Client: The target is the mercuric resistance operon regulatory protein: MAASAMTISRLAATAGVHVETVRYYQRRGLLSEPERPMGSVRRYGPDDVGRLQFIRRAQAMGFSLDEIVGLLEVRGQRACEETRQLTERKLAEVRRRLGELRQLEADLEHLVDECRHVVTGAPCPTLDLLAQPAEKKKRVSGF

The starting minibinder is: PFSVEEQFKGLTREQLMEMYSHLKEDLMAAMRRRRRRGGSRRDDEELEDYLDRLRNFGADLAEYFASQ

The predicted pose of the binder on its target:
Amino acid sequence: MAASAMTISRLAATAGVHVETVRYYQRRGLLSEPERPMGSVRRYGPDDVGRLQFIRRAQAMGFSLDEIVGLLEVRGQRACEETRQLTERKLAEVRRRLGELRQLEADLEHLVDECRHVVTGAPCPTLDLLAQPAEKKKRVSGF
Amino acid sequence: PFSVEEQFKGLTREQLMEMYSHLKEDLMAAMRRRRRRGGSRRDDEELEDYLDRLRNFGADLAEYFASQ
Repeated sequence: MAASAMTISRLAATAGVHVETVRYYQRRGLLSEPERPMGSVRRYGPDDVGRLQFIRRAQAMGFSLDEIVGLLEVRGQRACEETRQLTERKLAEVRRRLGELRQLEADLEHLVDECRHVVTGAPCPTLDLLAQPAEKKKRVSGF
Repeated sequence: PFSVEEQFKGLTREQLMEMYSHLKEDLMAAMRRRRRRGGSRRDDEELEDYLDRLRNFGADLAEYFASQ
């Protein structure tokens, strides 16, 4: 059997968010606000769950709510191109940050290795590297 | 369970405070309705719901802001 219509509290629970978050999405135009029957409460269905999950996944990917409004408002051919451009920019940002983290990882690995080989009172290469300007950091990568 | 970081990811401090302000406004409106209507069972249940939501949302906001 298909699930019965659910309250806003049940809808919010499906995505692990507060009711306030669902209502905020409604105010921003990201989710529909169903008609309120006389003397009753608004009811939500599976389409609302799917849309809420879409919004949450897009936020997890780093899209702002304004970007998500744009994704939802434009459909068809033009929407696909705009979505591709936004997604490409986000991908480039993620790749840049991954590259920075990989460089940091490599630098730390070298510094750990250098400190392990210092068994006497000789100067610590880690301190020398940290004291040098960024231009000389290429030597650390060459070690 | 969803952590407060996961719940609020992608939302700014200003947006979160706006959501909190709206909830407070809704609570105040519910209190005024209850006073006008003499406090029916339905009005009492509505007020309790807003109080619970304010308490829970406020606690999660406090936890989130402390972690930032």

Where do they meet?

Consultant: Mainly along the target's stretch from Ala15 to Arg28, which is helical apart from a loop at Gly16, Val17 and His18. Arg56, Gln59, Ala60 and Leu65 form a neighbouring helical patch. All structures and binding changes here are computed, and none is confirmed by measurement. Each step is compared with the incumbent, the best design so far.

Client: The first step is F57R. In the binder's third helix, Phe57 rests against target His18 and Glu20. Does the edit raise, lower or preserve binding?

Consultant: It is predicted to lower it, and no reliable pose emerges. Arginine could in principle pair with Glu20, but the ring's flat packing surface seems to matter more. Phe57 stays.

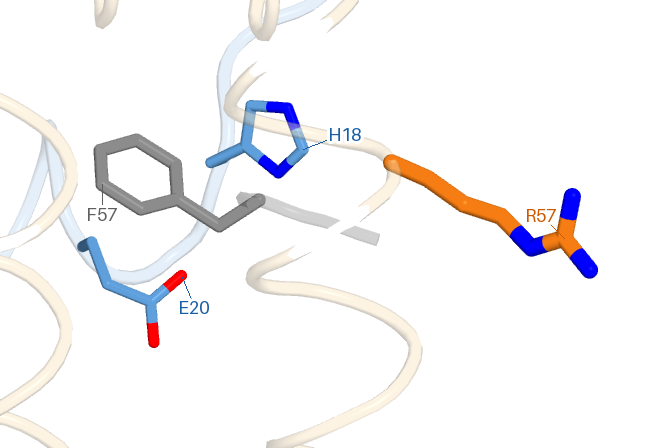
F57R overlaid on the earlier pose near target His18 and Glu20, with the old side chain gray, the new one orange and target residues blue. Throughout, dashed lines are the polar contacts of just the one model drawn; the description keeps to bonds found in a majority of the models.

Client: Next come F8Y and L11A. Binder Phe8, in the first helix, lies against target His18, while loop residue Leu11 grazes target Thr21, Tyr24, Gln59 and Leu65. What is the consequence?

Consultant: Predicted binding becomes weaker, with no dependable pose, so neither is kept. The added hydroxyl may fit poorly, or alanine may leave a gap; the pair cannot tell us which.

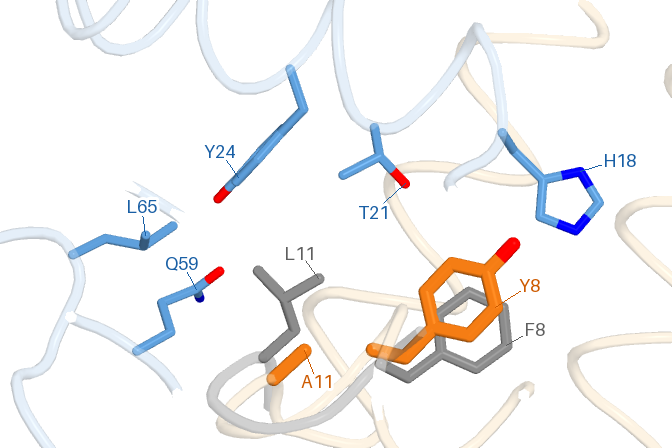
F8Y and L11A overlaid on the earlier pose, with target His18, Thr21, Tyr24, Gln59 and Leu65.

Client: In the binder's loop, Lys9 touches target Ala60. Is K9F enhancing, neutral or detrimental?

Consultant: Enhancing, by prediction, and it joins the incumbent. Phe9 keeps the Ala60 contact, and its backbone hydrogen-bonds to target Arg56. A hydrophobic side chain probably suits a spot beside an alanine and an arginine better than a positive one does.

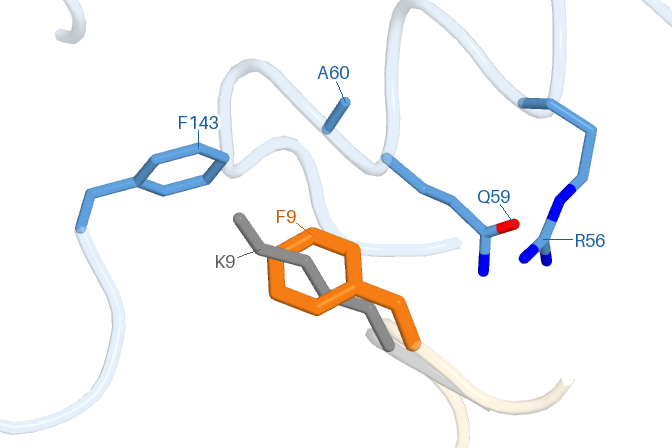
K9F with target Arg56, Gln59, Ala60 and Phe143.

Client: Gln15, in the binder's second helix, leans on target Tyr24. Does Q15E hurt binding?

Consultant: No, it is expected to help, and it is carried forward. Glu15 still meets Tyr24 and adds a salt bridge to target Arg28. Nearly the same shape now carries a complementary charge, which likely explains the gain.

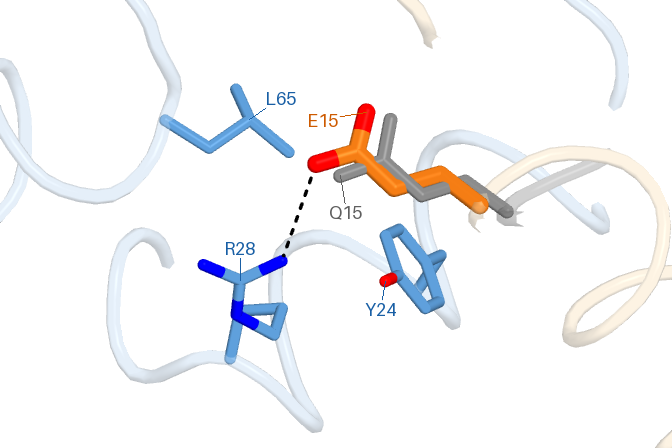
Q15E with target Tyr24, Arg28 and Leu65.

Client: Further along that helix, Leu23 packs against target Glu20. Would you estimate that L23N improves, impairs or maintains binding?

Consultant: It likely impairs it, so Leu23 stays. Asn23 hydrogen-bonds to Glu20, but binder Gln7 loses its bonds to target His18 and Arg56. The new polar contact apparently fails to repay the lost packing and that rearrangement.

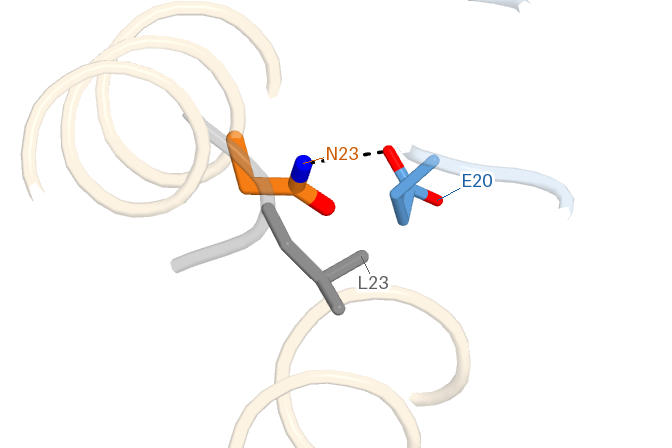
L23N with target Glu20.

Client: Binder Glu18 packs against and hydrogen-bonds to target Tyr24, and Asp60, in the third helix, does both with target His18. Do E18K and D60F together cost us anything?

Consultant: Yes, the predicted loss is large, with no credible pose, and both are dropped. Two hydrogen-bond acceptors vanish, and lysine brings positive charge toward an arginine-rich surface. Either edit could be responsible.

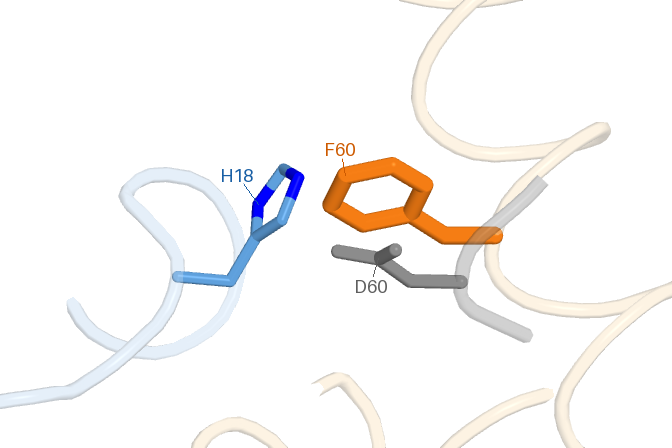
D60F with target His18.

Client: Glu6, in the binder's first helix, makes a backbone hydrogen bond to target Arg56. Which way does E6Y move binding?

Consultant: The prediction is that binding is preserved, so the incumbent stands. Tyr6 makes the same bond, as one might expect when the main chain supplies it.

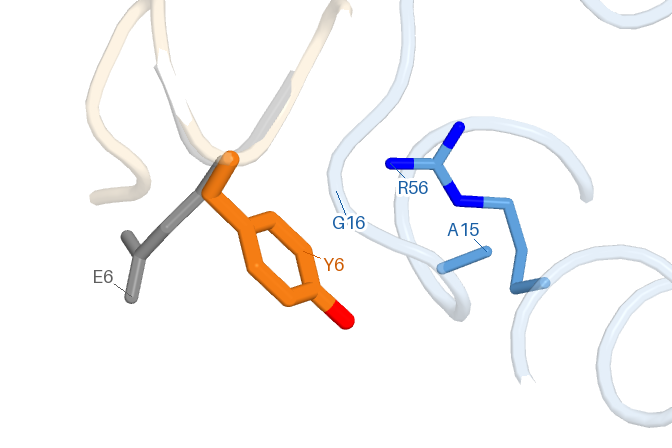
E6Y with target Ala15, Gly16 and Arg56.

Client: Next door, binder Gln7 hydrogen-bonds to target His18 and, through its backbone, to Arg56. What consequence does Q7N have?

Consultant: Modelled binding becomes much weaker, without a trustworthy pose, and the edit is discarded. Asparagine has the same amide on a chain one carbon shorter, so reach seems to matter.

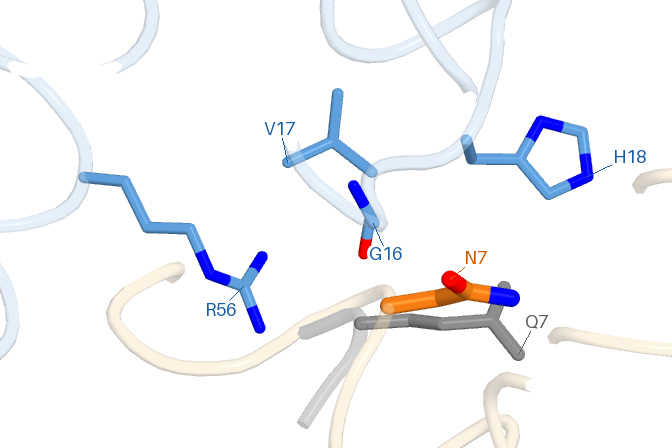
Q7N with target Gly16, Val17, His18 and Arg56.

Client: Now Q7L replaces that same glutamine, alongside D26K. Asp26, in the binder's second helix, forms a salt bridge with target Arg23. How would you classify the pair?

Consultant: Detrimental in the prediction, so neither is kept. Leu7 lies against target Val17 and His18 but loses both hydrogen bonds, and Lys26 finds no lasting partner. Both remove polar contacts, so the blame cannot be assigned.

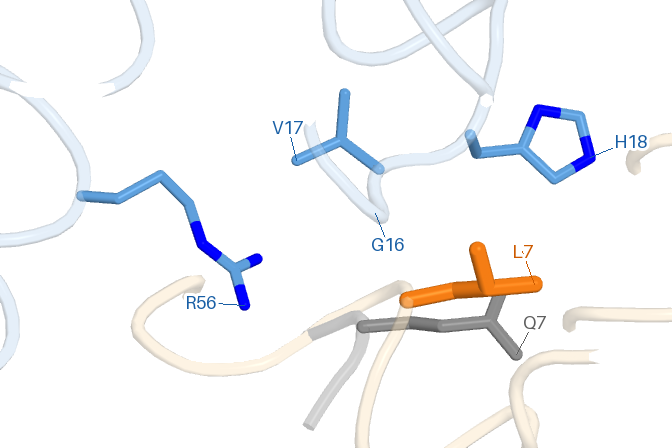
Q7L with target Gly16, Val17, His18 and Arg56.

Client: The binder's Leu11 only brushes target Thr21, Tyr25, Arg56, Gln59 and Leu65. Does L11F hurt?

Consultant: No, it is predicted to help, and it enters the incumbent. Phe11 settles against Thr21, Tyr25 and Leu65. The larger ring appears to fill a hollow that leucine only skims.

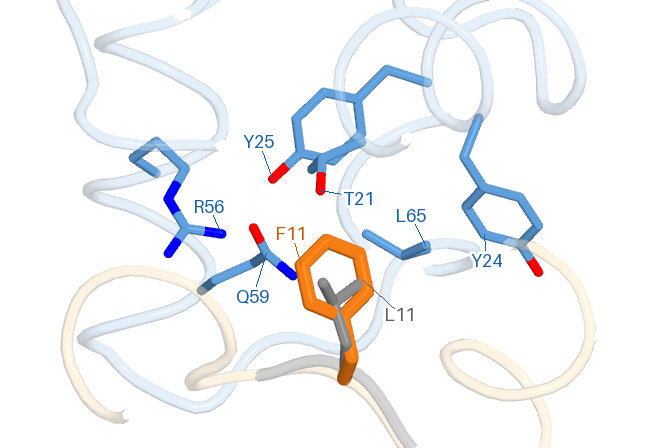
L11F with target Thr21, Tyr24, Tyr25, Arg56, Gln59 and Leu65.

Client: Binder Phe9 now covers target Arg56, Gln59 and Ala60. His22, in the second helix, packs against target Tyr24 and Arg27 and hydrogen-bonds to the latter. What is your estimate for F9L with H22Y?

Consultant: They likely maintain binding, leaving the incumbent unchanged. Leu9 retains only Ala60, Tyr22 keeps the packing without the hydrogen bond, and binder Phe11 gains target Tyr24. The lost contacts may be dispensable, or the effects may offset each other.

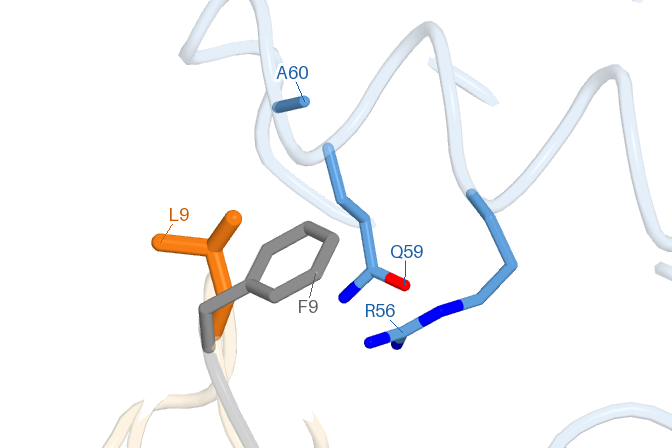
F9L with target Arg56, Gln59 and Ala60.

Client: Asn56, in the binder's third helix, hardly reaches target His18. Is there a cost to N56E?

Consultant: No cost; computed binding holds, and the incumbent stays. Glu56 is just as distant, probably too peripheral for its charge to matter.

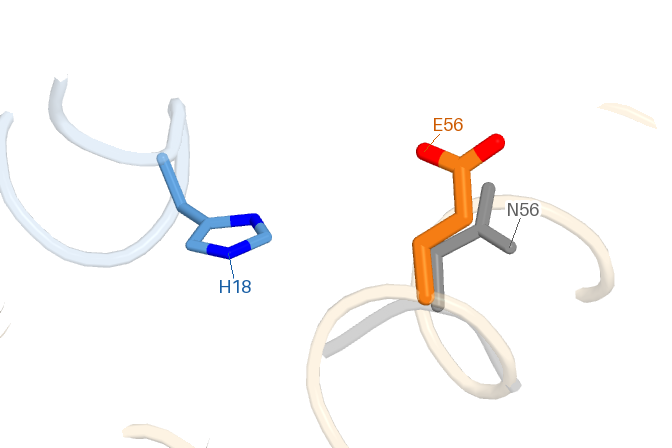
N56E with target His18.

Client: Next are Q7R and Y50L. Binder Gln7 still bonds to target His18 and Arg56, while Tyr50, in the third helix, has no steady contact with the target. Do they raise, lower or preserve binding?

Consultant: They are predicted to raise it, and both are adopted. Arg7 keeps the backbone bond to Arg56 and trades the His18 bond for one to the backbone of target Gly16, against which it also packs. Leu50 stays clear of the target. A long donor at position 7 is a plausible explanation, but neither edit is tested alone.

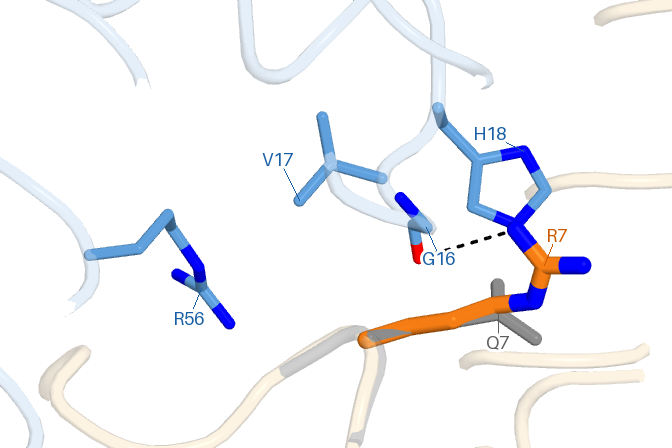
Q7R with target Gly16, Val17, His18 and Arg56.

Client: Met19, in the binder's second helix, nestles against target Glu20, Thr21 and Tyr24, and binder Asn56 remains at the fringe of His18. What follows from M19Y with N56S?

Consultant: Predicted binding becomes far weaker, so both are rejected. Tyr19 hydrogen-bonds to Glu20 but loses Thr21, and Ser56 has no stable contact. Elsewhere, the bonds from binder Glu6 to target Arg56 and from binder Arg7 to target Gly16 disappear. The rigid ring may displace the binder, though serine could contribute.

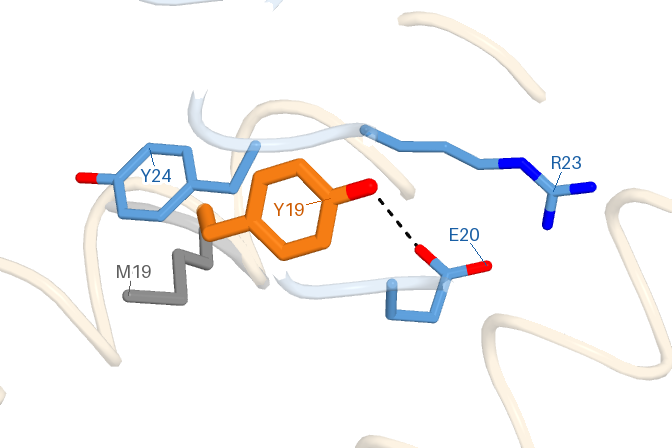
M19Y with target Glu20, Arg23 and Tyr24, the old binder overlaid on the new pose.

Client: M19K replaces that same methionine, together with R53K. Arg53, in the binder's third helix, forms a salt bridge with target Glu20 while sitting near the like-charged target Arg23. Enhancing, neutral or detrimental?

Consultant: Strongly detrimental by prediction, with no convincing pose, so neither survives. Lys19 may put charge where nonpolar packing is needed, and Lys53 may pair less well with Glu20. Their effects cannot be separated.

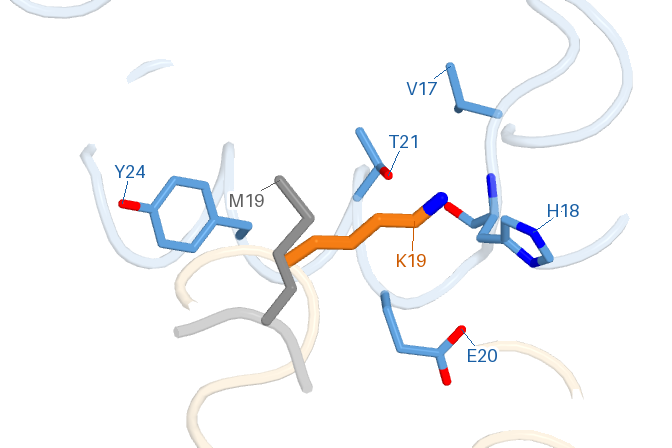
M19K overlaid on the earlier pose, with target Val17, His18, Glu20, Thr21 and Tyr24.

Client: Binder Phe9 still spans target Arg56, Gln59 and Ala60. Does F9V hurt binding?

Consultant: No, modelled binding is essentially unchanged, and Phe9 stays. Val9 touches only Ala60, while binder Phe11 picks up target Tyr24. As with leucine, this suggests that hydrophobic character matters more here than a ring.

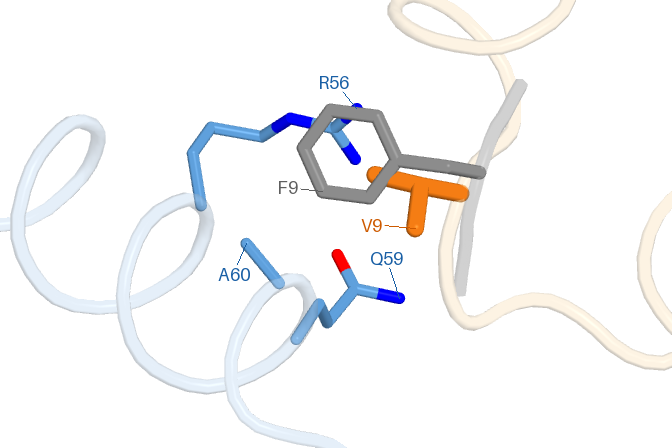
F9V with target Arg56, Gln59 and Ala60.

Client: Which design is best overall?

Consultant: The one carrying Q7R, K9F, L11F, Q15E and Y50L, with a confidently modelled interface and far better predicted binding than the start. Its sequence is: PFSVEERFFGFTREELMEMYSHLKEDLMAAMRRRRRRGGSRRDDEELEDLLDRLRNFGADLAEYFASQ

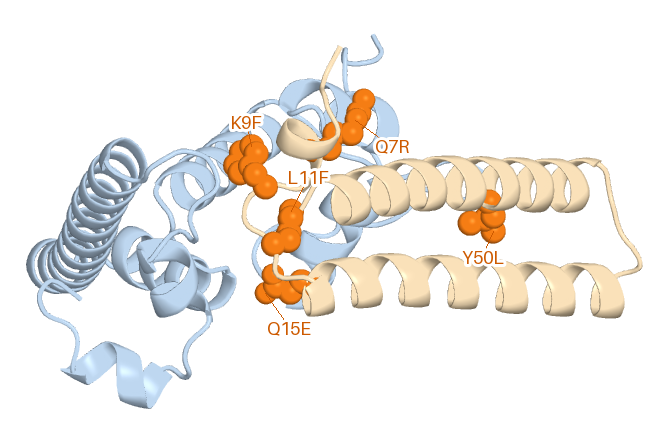
The final complex, with the target pale blue, the binder pale orange and side chains that differ from the start as orange spheres.

Client: What does this target want from a binder?

Consultant: The predictions favor a hydrophobic residue at binder position 9 over target Ala60, a large ring at 11 against Thr21, Tyr25 and Leu65, and an acid at 15 facing Arg28. Position 7 appears to need a long hydrogen-bond donor near the target's Gly16 to His18 loop. They also favor keeping binder Phe57 and Leu23 packed around target His18 and Glu20.

On the less certain evidence of paired edits, retain the binder's Phe8, its flexible Met19, the hydrogen bonds of Glu18 and Asp60, and the salt bridges of Asp26 and Arg53. Binder positions 6 and 56 look more tolerant. Avoid shortening position 7, placing lysine at 9, or trading hydrophobic packing at 23 or 57 for a polar group merely because target Glu20 is nearby.